# Substitutions in an antibody Fv against a Streptomyces DUF6907 protein

The starting design is a 233-residue antibody Fv, modelled against a DUF6907 domain-containing protein from Streptomyces, possibly a single domain of it. All structures and binding effects here are computed and have yet to be confirmed by experiment.

Target sequence: MTIIDRLPQIASDAPVPYTVTDAGNRAADLPAIQPGYRLVPALIGTRSAHQLAYIECANWCTEDHTEYPYMLDDIAHQGDEAHVSVPSFDNAFGVAHCLNARLYSDPASSDPRMRAAHILADDDTPLQAHLTEEMADQLADDFAAFAAHLRRLARSARLANQTAGGAE

Starting design: VH: EVQLVESGGGLVQPGRSLTLSCGASGFTFSRKYMHWVRQAPGKGLEWVSGIHPSGLPIGYADSVKGRFIISRDNAKNSLYLHMRSLTAEDTALYYCAKSFRFKGRNRRTLLYWGQGTLVTVSS VL: QSVLTQPPSVSAAPGQKVAISCSGSTSNIGTYGVSWYQQFPGTAPKLLLYDDKERPSGIPDRFSGSKSGTSATLGITGLQTGDEAVYFCSTWDSSLRAWLFGGGTKLTVL

Predicted starting complex, target first:
Amino acid sequence: MTIIDRLPQIASDAPVPYTVTDAGNRAADLPAIQPGYRLVPALIGTRSAHQLAYIECANWCTEDHTEYPYMLDDIAHQGDEAHVSVPSFDNAFGVAHCLNARLYSDPASSDPRMRAAHILADDDTPLQAHLTEEMADQLADDFAAFAAHLRRLARSARLANQTAGGAE
Amino acid sequence: EVQLVESGGGLVQPGRSLTLSCGASGFTFSRKYMHWVRQAPGKGLEWVSGIHPSGLPIGYADSVKGRFIISRDNAKNSLYLHMRSLTAEDTALYYCAKSFRFKGRNRRTLLYWGQGTLVTVSS
Amino acid sequence: QSVLTQPPSVSAAPGQKVAISCSGSTSNIGTYGVSWYQQFPGTAPKLLLYDDKERPSGIPDRFSGSKSGTSATLGITGLQTGDEAVYFCSTWDSSLRAWLFGGGTKLTVL
Repeated sequence: MTIIDRLPQIASDAPVPYTVTDAGNRAADLPAIQPGYRLVPALIGTRSAHQLAYIECANWCTEDHTEYPYMLDDIAHQGDEAHVSVPSFDNAFGVAHCLNARLYSDPASSDPRMRAAHILADDDTPLQAHLTEEMADQLADDFAAFAAHLRRLARSARLANQTAGGAE
Repeated sequence: EVQLVESGGGLVQPGRSLTLSCGASGFTFSRKYMHWVRQAPGKGLEWVSGIHPSGLPIGYADSVKGRFIISRDNAKNSLYLHMRSLTAEDTALYYCAKSFRFKGRNRRTLLYWGQGTLVTVSS
Repeated sequence: QSVLTQPPSVSAAPGQKVAISCSGSTSNIGTYGVSWYQQFPGTAPKLLLYDDKERPSGIPDRFSGSKSGTSATLGITGLQTGDEAVYFCSTWDSSLRAWLFGGGTKLTVL
């Protein structure tokens, strides 16, 4: 009896684990792997009663699915995190805010937007934002405009300080 | 598999400094938020500080602001708490804790804890 | 004084049920997800619930969580002598920019 024979069945869009059965099916019918996915090991079950299995994992996912056991419908994928921080010279710890973003998907979600690869953005609080690629592109355009404005503010501050110093 | 081992606790006089360390293994340390939480003898839990994977502190409890500095060395898989101007109110068991993002959510839930290192501040 | 207020103790017989409250404000419980921790004497805390009601793998369903407004509740049914521990609520506070723990509730199973 193999691990697959005892694993719970889940909705059609959820990952399906595989193992080779000992019943003479060494190259048993493995489903075609979705384009952009690979088979990776995962712990399936609970902390006290889990088994090693293989799941489909997005190629952009950097999560170690063997760190913590999940039921199949609780598995999610996430990529590497990018961040930007806002410094402050009057903050004893040097940073006022930090914004993070990464790729994310939840294959078992009832929401197709959550099942699709999208962007998860958050900061150092529990607040989160889920962005489609179009929303992320729109936000990136706004950030580019904001970045240009920050450069104008820095130039204005330098000019103001030169004028004040030159008055003496 | 995840292991967190604190060290550096001990008896210290008020006004002195002490540095706590936490050695981490069994996960990609450089990608995880890390935290210090303390518990005074017979008392409840108090979050002390947390740190972003990049090394940026996410904050400090008011009781330690300006006196404690959290830091990390990702090459050594190590978390630090640099404590200055210690007082008797800092006497506690200090835990290193690792957050975990259930389903990728940014909840910073403290799933893994070390066994703690005891700091006693006494004349 | 803890910002998150819990009763200092509760007790009940084996097989019964209890509820442990955690009261806060809109800057914490009213806005952010609540976690619950179980701590036995001489051991580190153990995560019991997160996001108000979600159970990590391995936590039995007789542990449940709920939230109404600025108050969160941990429910335990089918009490066992092994449930005797201290229980802490925890959440973020936007005004303090800090993680908070409640004062803890000691559960005695008689």

Numbering is sequential along each chain and follows no antibody scheme. Binder residues are marked VH or VL, and all others belong to the target.

The Fv sits on a largely acidic surface. In CDR-H1, VH Arg31 and VH Lys32 form salt bridges with Asp80 and Glu67. CDR-H2 lies over the strand residues His83 and Cys98. CDR-H3 sets phenylalanines against Tyr68 and Tyr70, while its basic residues reach Asp74, Glu81 and Asp122. At the edges, VL Tyr32 and VL Trp92 cover Pro126, and VL Ser57 meets Thr46 and Tyr68.

Each round modifies the incumbent, meaning the best design so far, and is compared with it.

## 1. VH L56R

The VH L56R variant is predicted to bind about as strongly as the incumbent. In CDR-H2, VH Leu56 rests against Val95. Arginine instead lies along Cys98, hydrogen-bonds to Ser85 and the Ala96 backbone, and forms a salt bridge with Asp124.

Other contacts shift too: VH Tyr33 gains Asp124, while VH His52 leaves Cys98 and VH Arg108 loses its bond to the Asp124 backbone. Gains and losses may cancel, and the starting design stays.

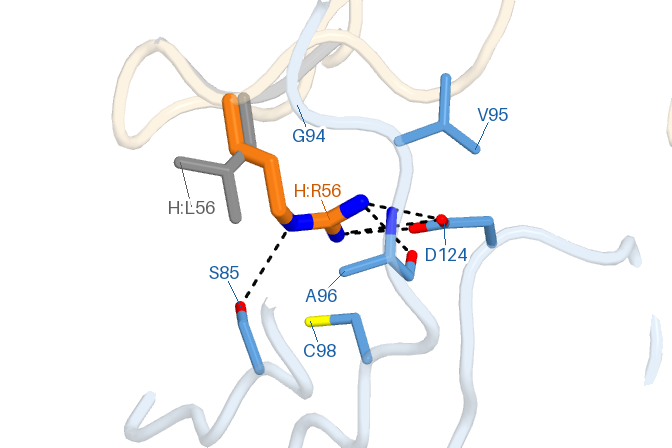
VH L56R near target Ser85, Val95, Cys98 and Asp124, with the old side chain in gray, the new one in orange and target residues in blue. These views use one predicted model apiece and draw its polar contacts as dashes; only those that persist from model to model count as bonds in the text.

## 2. VH R108K

With VH R108K, the modelled binder holds the target about as firmly as before. This CDR-H3 arginine touches Asp124 and hydrogen-bonds to its backbone, whereas lysine bonds to the backbone of Asp123 and Thr125. Either side chain can donate to carbonyls along this loop, which may explain the even trade. The substitution is not kept.

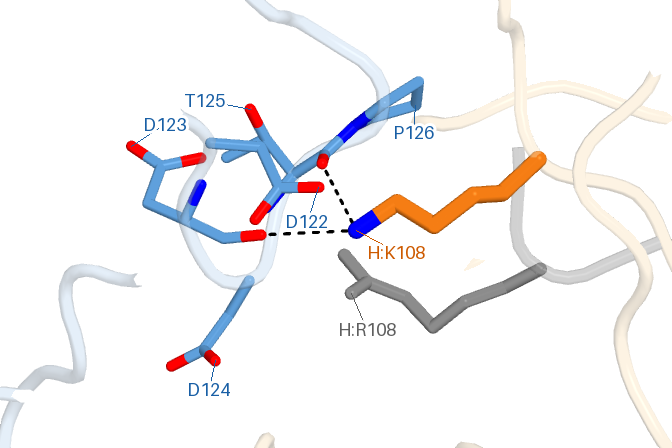
VH R108K beside target Asp123, Asp124 and Thr125.

## 3. VH R101D

Against the incumbent, VH R101D is predicted to make the Fv a better binder. VH Arg101, in CDR-H3, forms salt bridges with Glu81 and Asp122 but also sits close to the target's Arg102. The aspartate hydrogen-bonds to Gln78 and, through its backbone, to Tyr70.

Nearby, VH Thr28 takes up hydrogen bonds to Glu67 as VH Lys98 loses its salt bridge there, and the CDR-H3 phenylalanines give up some tyrosine contact. Relief of repulsion and a reseated loop could both contribute, so even an acidic surface need not favor a positive charge everywhere. This variant becomes the incumbent.

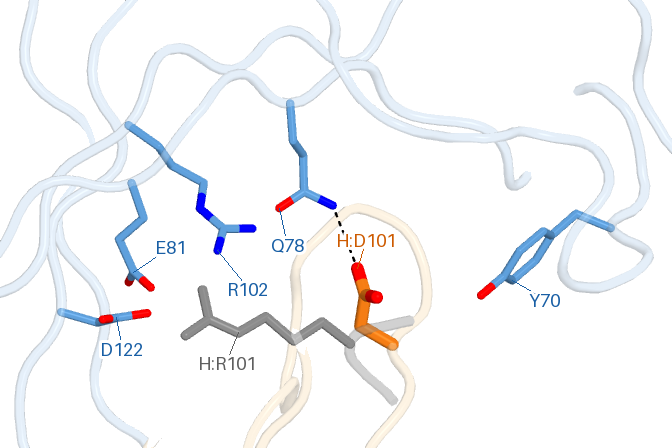
VH R101D among target Tyr70, Gln78, Glu81, Arg102 and Asp122.

## 4. VH L56R

On the background carrying VH Asp101, the VH L56R form is predicted to perform better than the incumbent. The leucine now only grazes Ser85 and His97. Arginine lies against Cys98, hydrogen-bonds to Ser85 and Asn100, and pairs with Asp124. VH His52 gains a bond to Glu81, while VH Tyr33 trades Asn100 for Asp124.

The Asp124 salt bridge also formed in round 1, so it cannot explain the difference alone. Plausibly, the leucine now contributes less and is cheaper to replace. The substitution is carried forward.

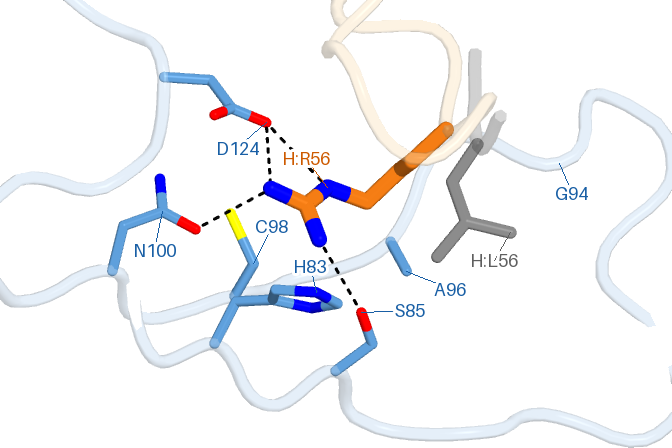
VH L56R with target Ser85, Cys98, Asn100 and Asp124.

## 5. VH K103R

VH K103R is expected to leave the Fv binding about as tightly as the incumbent. In CDR-H3, VH Lys103 lies against Asp74, hydrogen-bonds to the Asp73 backbone and forms a salt bridge with Asp106. Arginine keeps that bridge and bonds to the Asp74 backbone instead. This acidic patch appears to accept either long, positive side chain. Lysine stays.

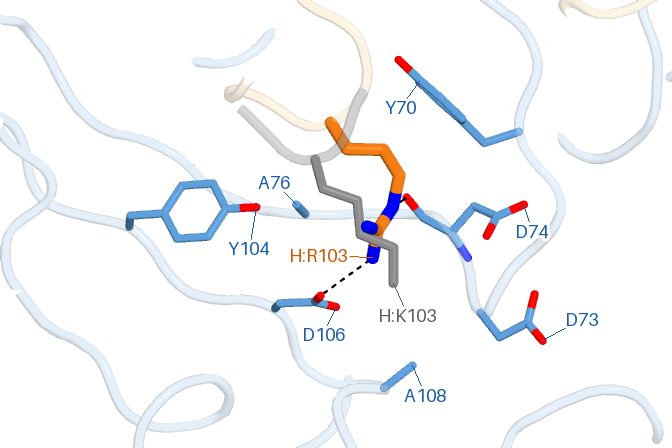
VH K103R near target Asp73, Asp74, Tyr104 and Asp106.

## 6. VH R31E

Swapped into the incumbent, VH R31E impairs predicted binding. The CDR-H1 arginine hydrogen-bonds to Thr62 and pairs with Asp80, while glutamate merely brushes Thr62. The likely cost is the loss of those bonds, perhaps compounded by a negative charge near Asp80. Arginine is retained.

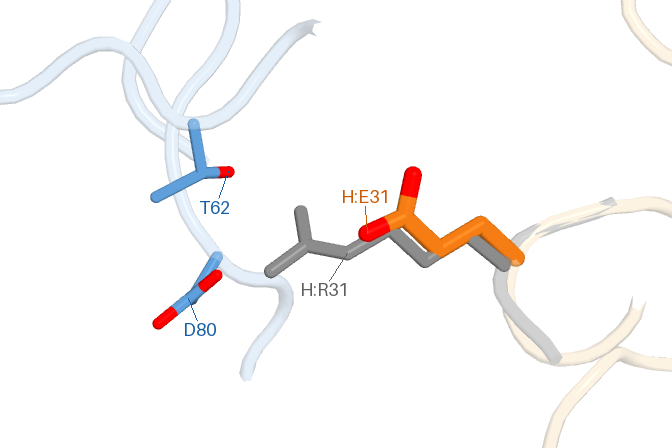
VH R31E beside target Thr62 and Asp80.

## 7. VH R107K/R108G

The VH R107K/R108G variant is computed to bind more strongly than the incumbent. By now VH Arg107 has the partners that VH Arg101 once had: salt bridges with Glu81 and Asp122, and an unfavorable approach to the target's Arg102. Lysine keeps the Asp122 bridge and lies against Asp124, without the close approach to Arg102. VH Arg108 touches Pro126, whereas glycine makes no lasting contact.

Reduced repulsion may help, as may the backbone freedom that glycine gives CDR-H3. Neither substitution is tested alone, so the credit belongs to the pair, and both enter the incumbent.

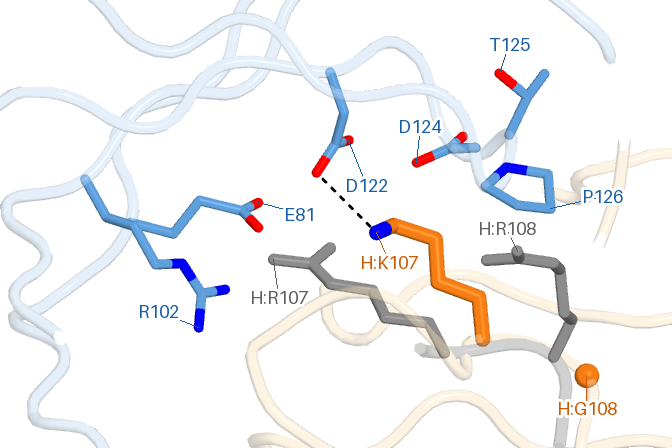
VH R107K/R108G with target Glu81, Arg102, Asp122, Asp124 and Pro126.

## 8. VH R56H/P57H

With VH R56H/P57H, the modelled binder holds the target less firmly. VH Arg56 spans Cys98, Asn100 and Asp124, but the shorter, mostly neutral histidine reaches only Val95. Next door, VH Pro57 rests on Gly94, and its replacement meets Phe93.

VH His52 picks up a bond to Asn100, apparently without making good the loss. Removing the proline may also loosen CDR-H2, and the two effects cannot be separated here. The pair is dropped.

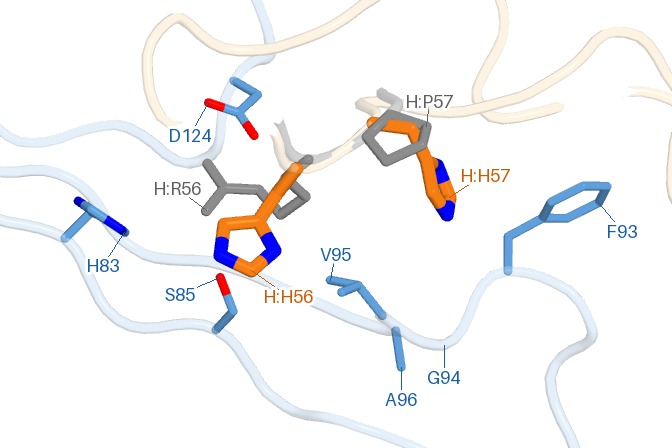
VH R56H/P57H near target Phe93, Gly94, Val95 and Asp124.

## 9. VH S54A/R56I

Against the incumbent, VH S54A/R56I is predicted to make the Fv a poorer binder. Alanine preserves the contact that VH Ser54 has with His83. Isoleucine sits against Ala96 and Cys98 but cannot replace the arginine's bonds to Asn100 and Asp124. VH Asp101 also loses its bond to Gln78.

The missing arginine is the likelier cause, although an effect of the alanine is not excluded. Neither substitution is kept.

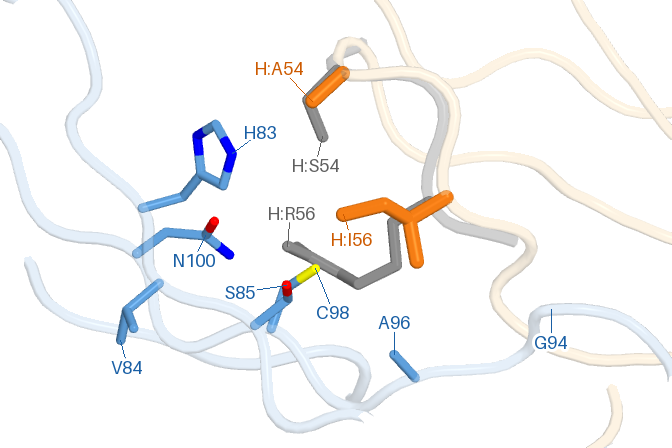
VH S54A/R56I against target His83, Ala96, Cys98 and Asn100.

## 10. VL Y50M/S57L

The VL Y50M/S57L form is predicted to perform on a par with the incumbent. At framework position VL 50, neither residue engages the target consistently. In CDR-L2, VL Ser57 touches Thr46 and makes a backbone hydrogen bond to Tyr68, while leucine only skims Arg47 and Tyr68. Losing the serine's contacts has little effect, suggesting that this edge contributes modestly. The incumbent stands.

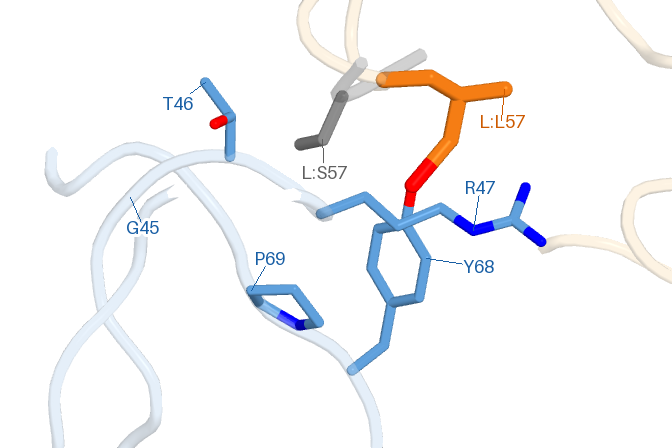
VL S57L beside target Thr46, Arg47 and Tyr68.

## 11. VH R56S

VH R56S is expected to leave the Fv binding less tightly. Serine makes only glancing contact with His83 and Ser85, abandoning Cys98, Asn100 and Asp124. VH His52 again bonds to Asn100.

This single substitution isolates the position and supports the reading of rounds 8 and 9: on this background, the site seems to need arginine's reach and charge. Arginine stays.

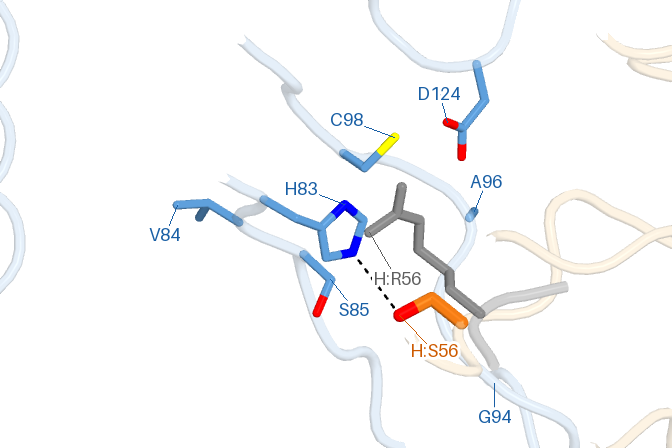
VH R56S near target His83, Ser85, Cys98 and Asp124.

## 12. VL S57L

Swapped into the incumbent alone, VL S57L does not appreciably alter predicted binding. This time leucine keeps the Thr46 contact and the backbone bond to Tyr68, and adds contact with His50 and Pro69. A backbone bond needs no particular side chain, and the extra hydrophobic contact brings no evident benefit. Serine is retained.

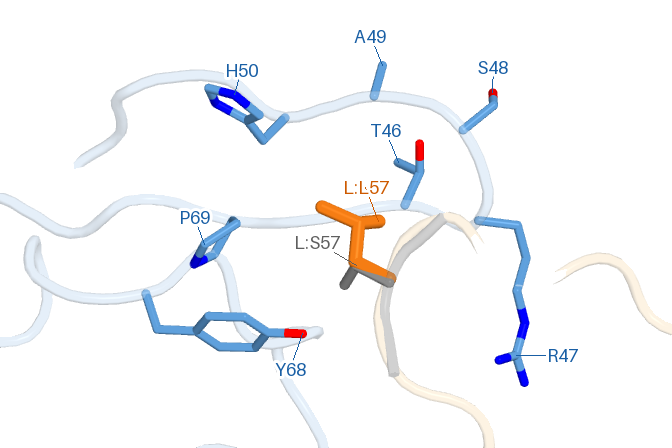
VL S57L with target Thr46, His50, Tyr68 and Pro69.

## 13. VL Y32F

The VL Y32F variant is computed to bind about as strongly as the incumbent. The CDR-L1 tyrosine lies against Pro126, and phenylalanine does the same while also touching Leu127. The ring seems to supply the contact, leaving the hydroxyl dispensable. The substitution is not adopted.

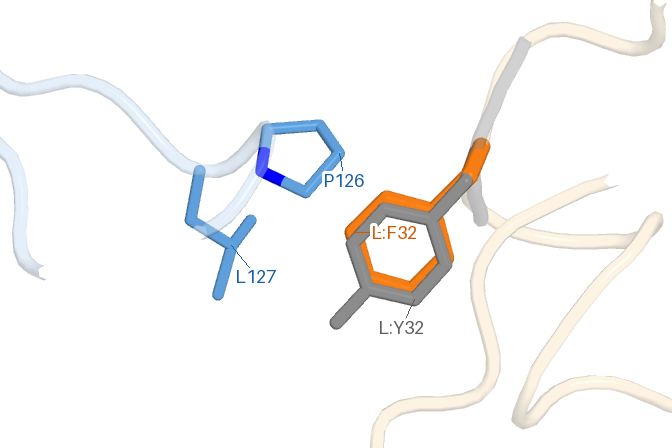
VL Y32F against target Pro126 and Leu127.

## 14. VH L111I

With VH L111I, the modelled binder holds the target about as firmly as before. Both isomers rest against Tyr68 from the base of CDR-H3, so the branching pattern appears unimportant. Elsewhere, VH Arg31 gains contact with Thr62 and VH Asp101 loses its backbone bond to Tyr70. Leucine stays.

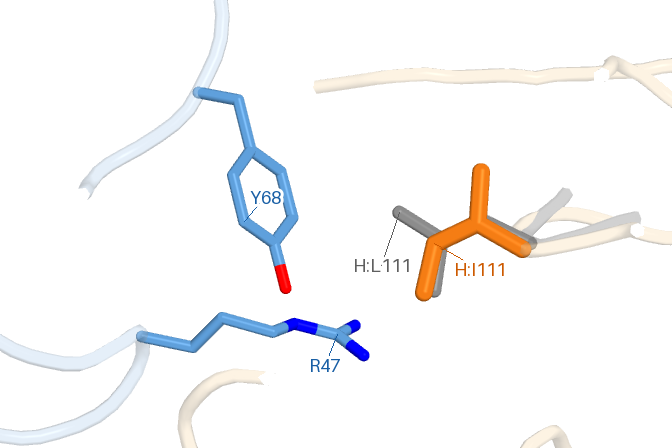
VH L111I near target Arg47 and Tyr68.

## 15. VL Y50M

Against the incumbent, VL Y50M alone is predicted to leave binding essentially unchanged. As in round 10, neither side chain makes sustained contact with the target. VL Ser57 gains a hydrogen bond to Tyr68, to no clear effect. Tyrosine remains.

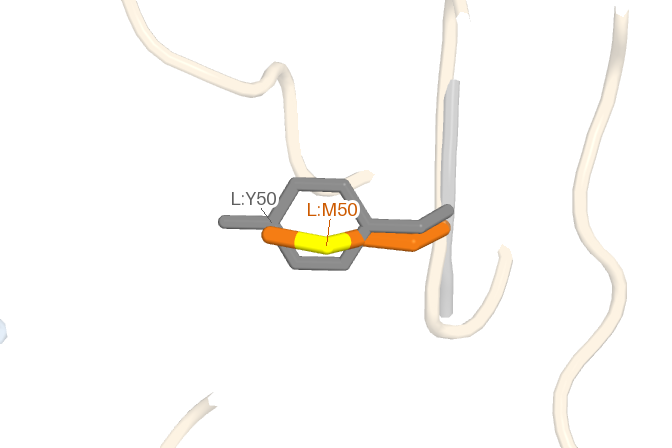
VL Y50M, with no target residue close enough to be drawn.

## 16. VL S57N

The VL S57N form is predicted to perform on a par with the incumbent. Asparagine keeps the serine's contacts, lies against Tyr68 and adds hydrogen bonds to the backbone of Gly45 and Pro69. At the edge of an interface, such bonds may do little more than replace bonds to water. The incumbent is unchanged.

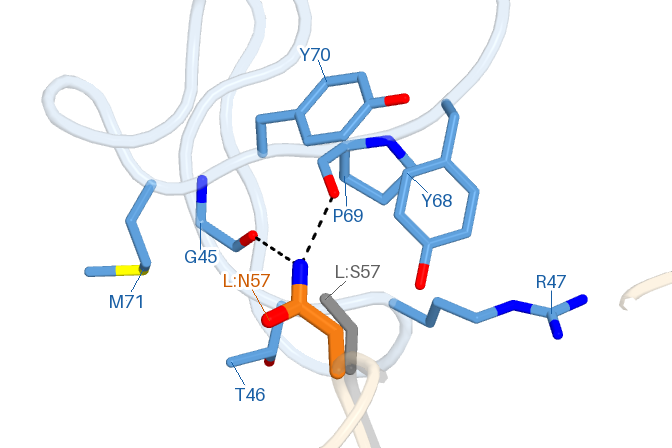
VL S57N among target Gly45, Thr46, Tyr68 and Pro69.

## 17. VH K103S

VH K103S is expected to leave the Fv binding less tightly. Lysine extends past Asp74 and Ala76, bonding to the Asp73 backbone and pairing with Asp106. Serine touches only Tyr104, and VH Asp101 loses its bond to Gln78.

Since arginine was tolerated in round 5, the site probably calls for length and positive charge. Lysine is retained.

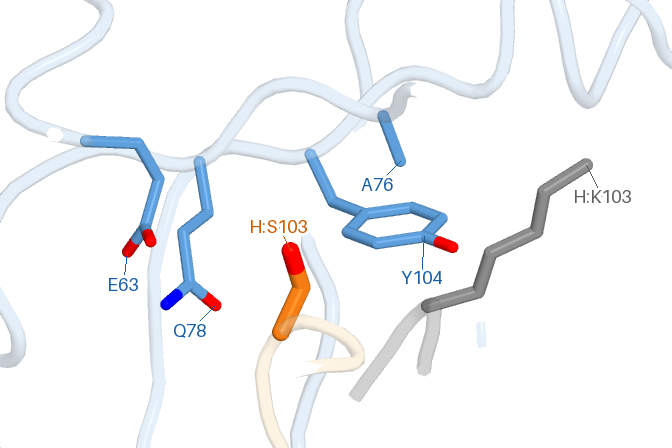
VH K103S near target Ala76, Gln78 and Tyr104, with the old binder laid onto the new pose.

## The resulting design

The best design is the incumbent from round 7, carrying VH L56R/R101D/R107K/R108G. It is predicted to bind far better than the starting design, and its interface is modelled with confidence.

Final design: VH: EVQLVESGGGLVQPGRSLTLSCGASGFTFSRKYMHWVRQAPGKGLEWVSGIHPSGRPIGYADSVKGRFIISRDNAKNSLYLHMRSLTAEDTALYYCAKSFDFKGRNKGTLLYWGQGTLVTVSS VL: QSVLTQPPSVSAAPGQKVAISCSGSTSNIGTYGVSWYQQFPGTAPKLLLYDDKERPSGIPDRFSGSKSGTSATLGITGLQTGDEAVYFCSTWDSSLRAWLFGGGTKLTVL

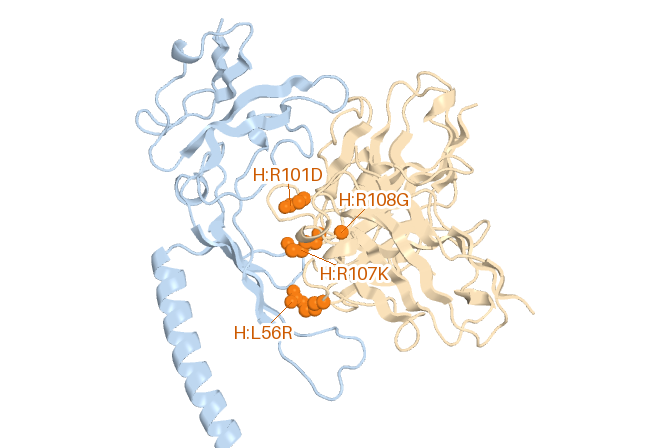
The whole final complex, with the target in pale blue, the binder in pale orange and side chains that differ from the start as orange spheres.

## What this target wants

The predictions favor long, positive side chains aimed at particular carboxylates: VH Arg31 at Asp80, lysine or arginine at VH 103 for Asp106, and VH Arg56 at Asp124, the last paying off only once VH Asp101 is present. They also favor restraint near the target's Arg102. Aspartate is preferred to arginine at VH 101, where it bonds to Gln78, and the VH Lys107/Gly108 pair is preferred to two arginines.

Around these positions, VH Thr28 and VH Lys32 hold Glu67, VH Phe100 and VH Leu111 cover Tyr68, and VL aromatic rings cover Pro126. Conservative substitutions at VH 111 and VL 32 are tolerated, and those tried at VL 50 and VL 57 offer no predicted gain. The changes to avoid are reversing the charge at VH 31, putting a short or neutral residue at VH 56 or VH 103, and crowding positive charge against the target's Arg102.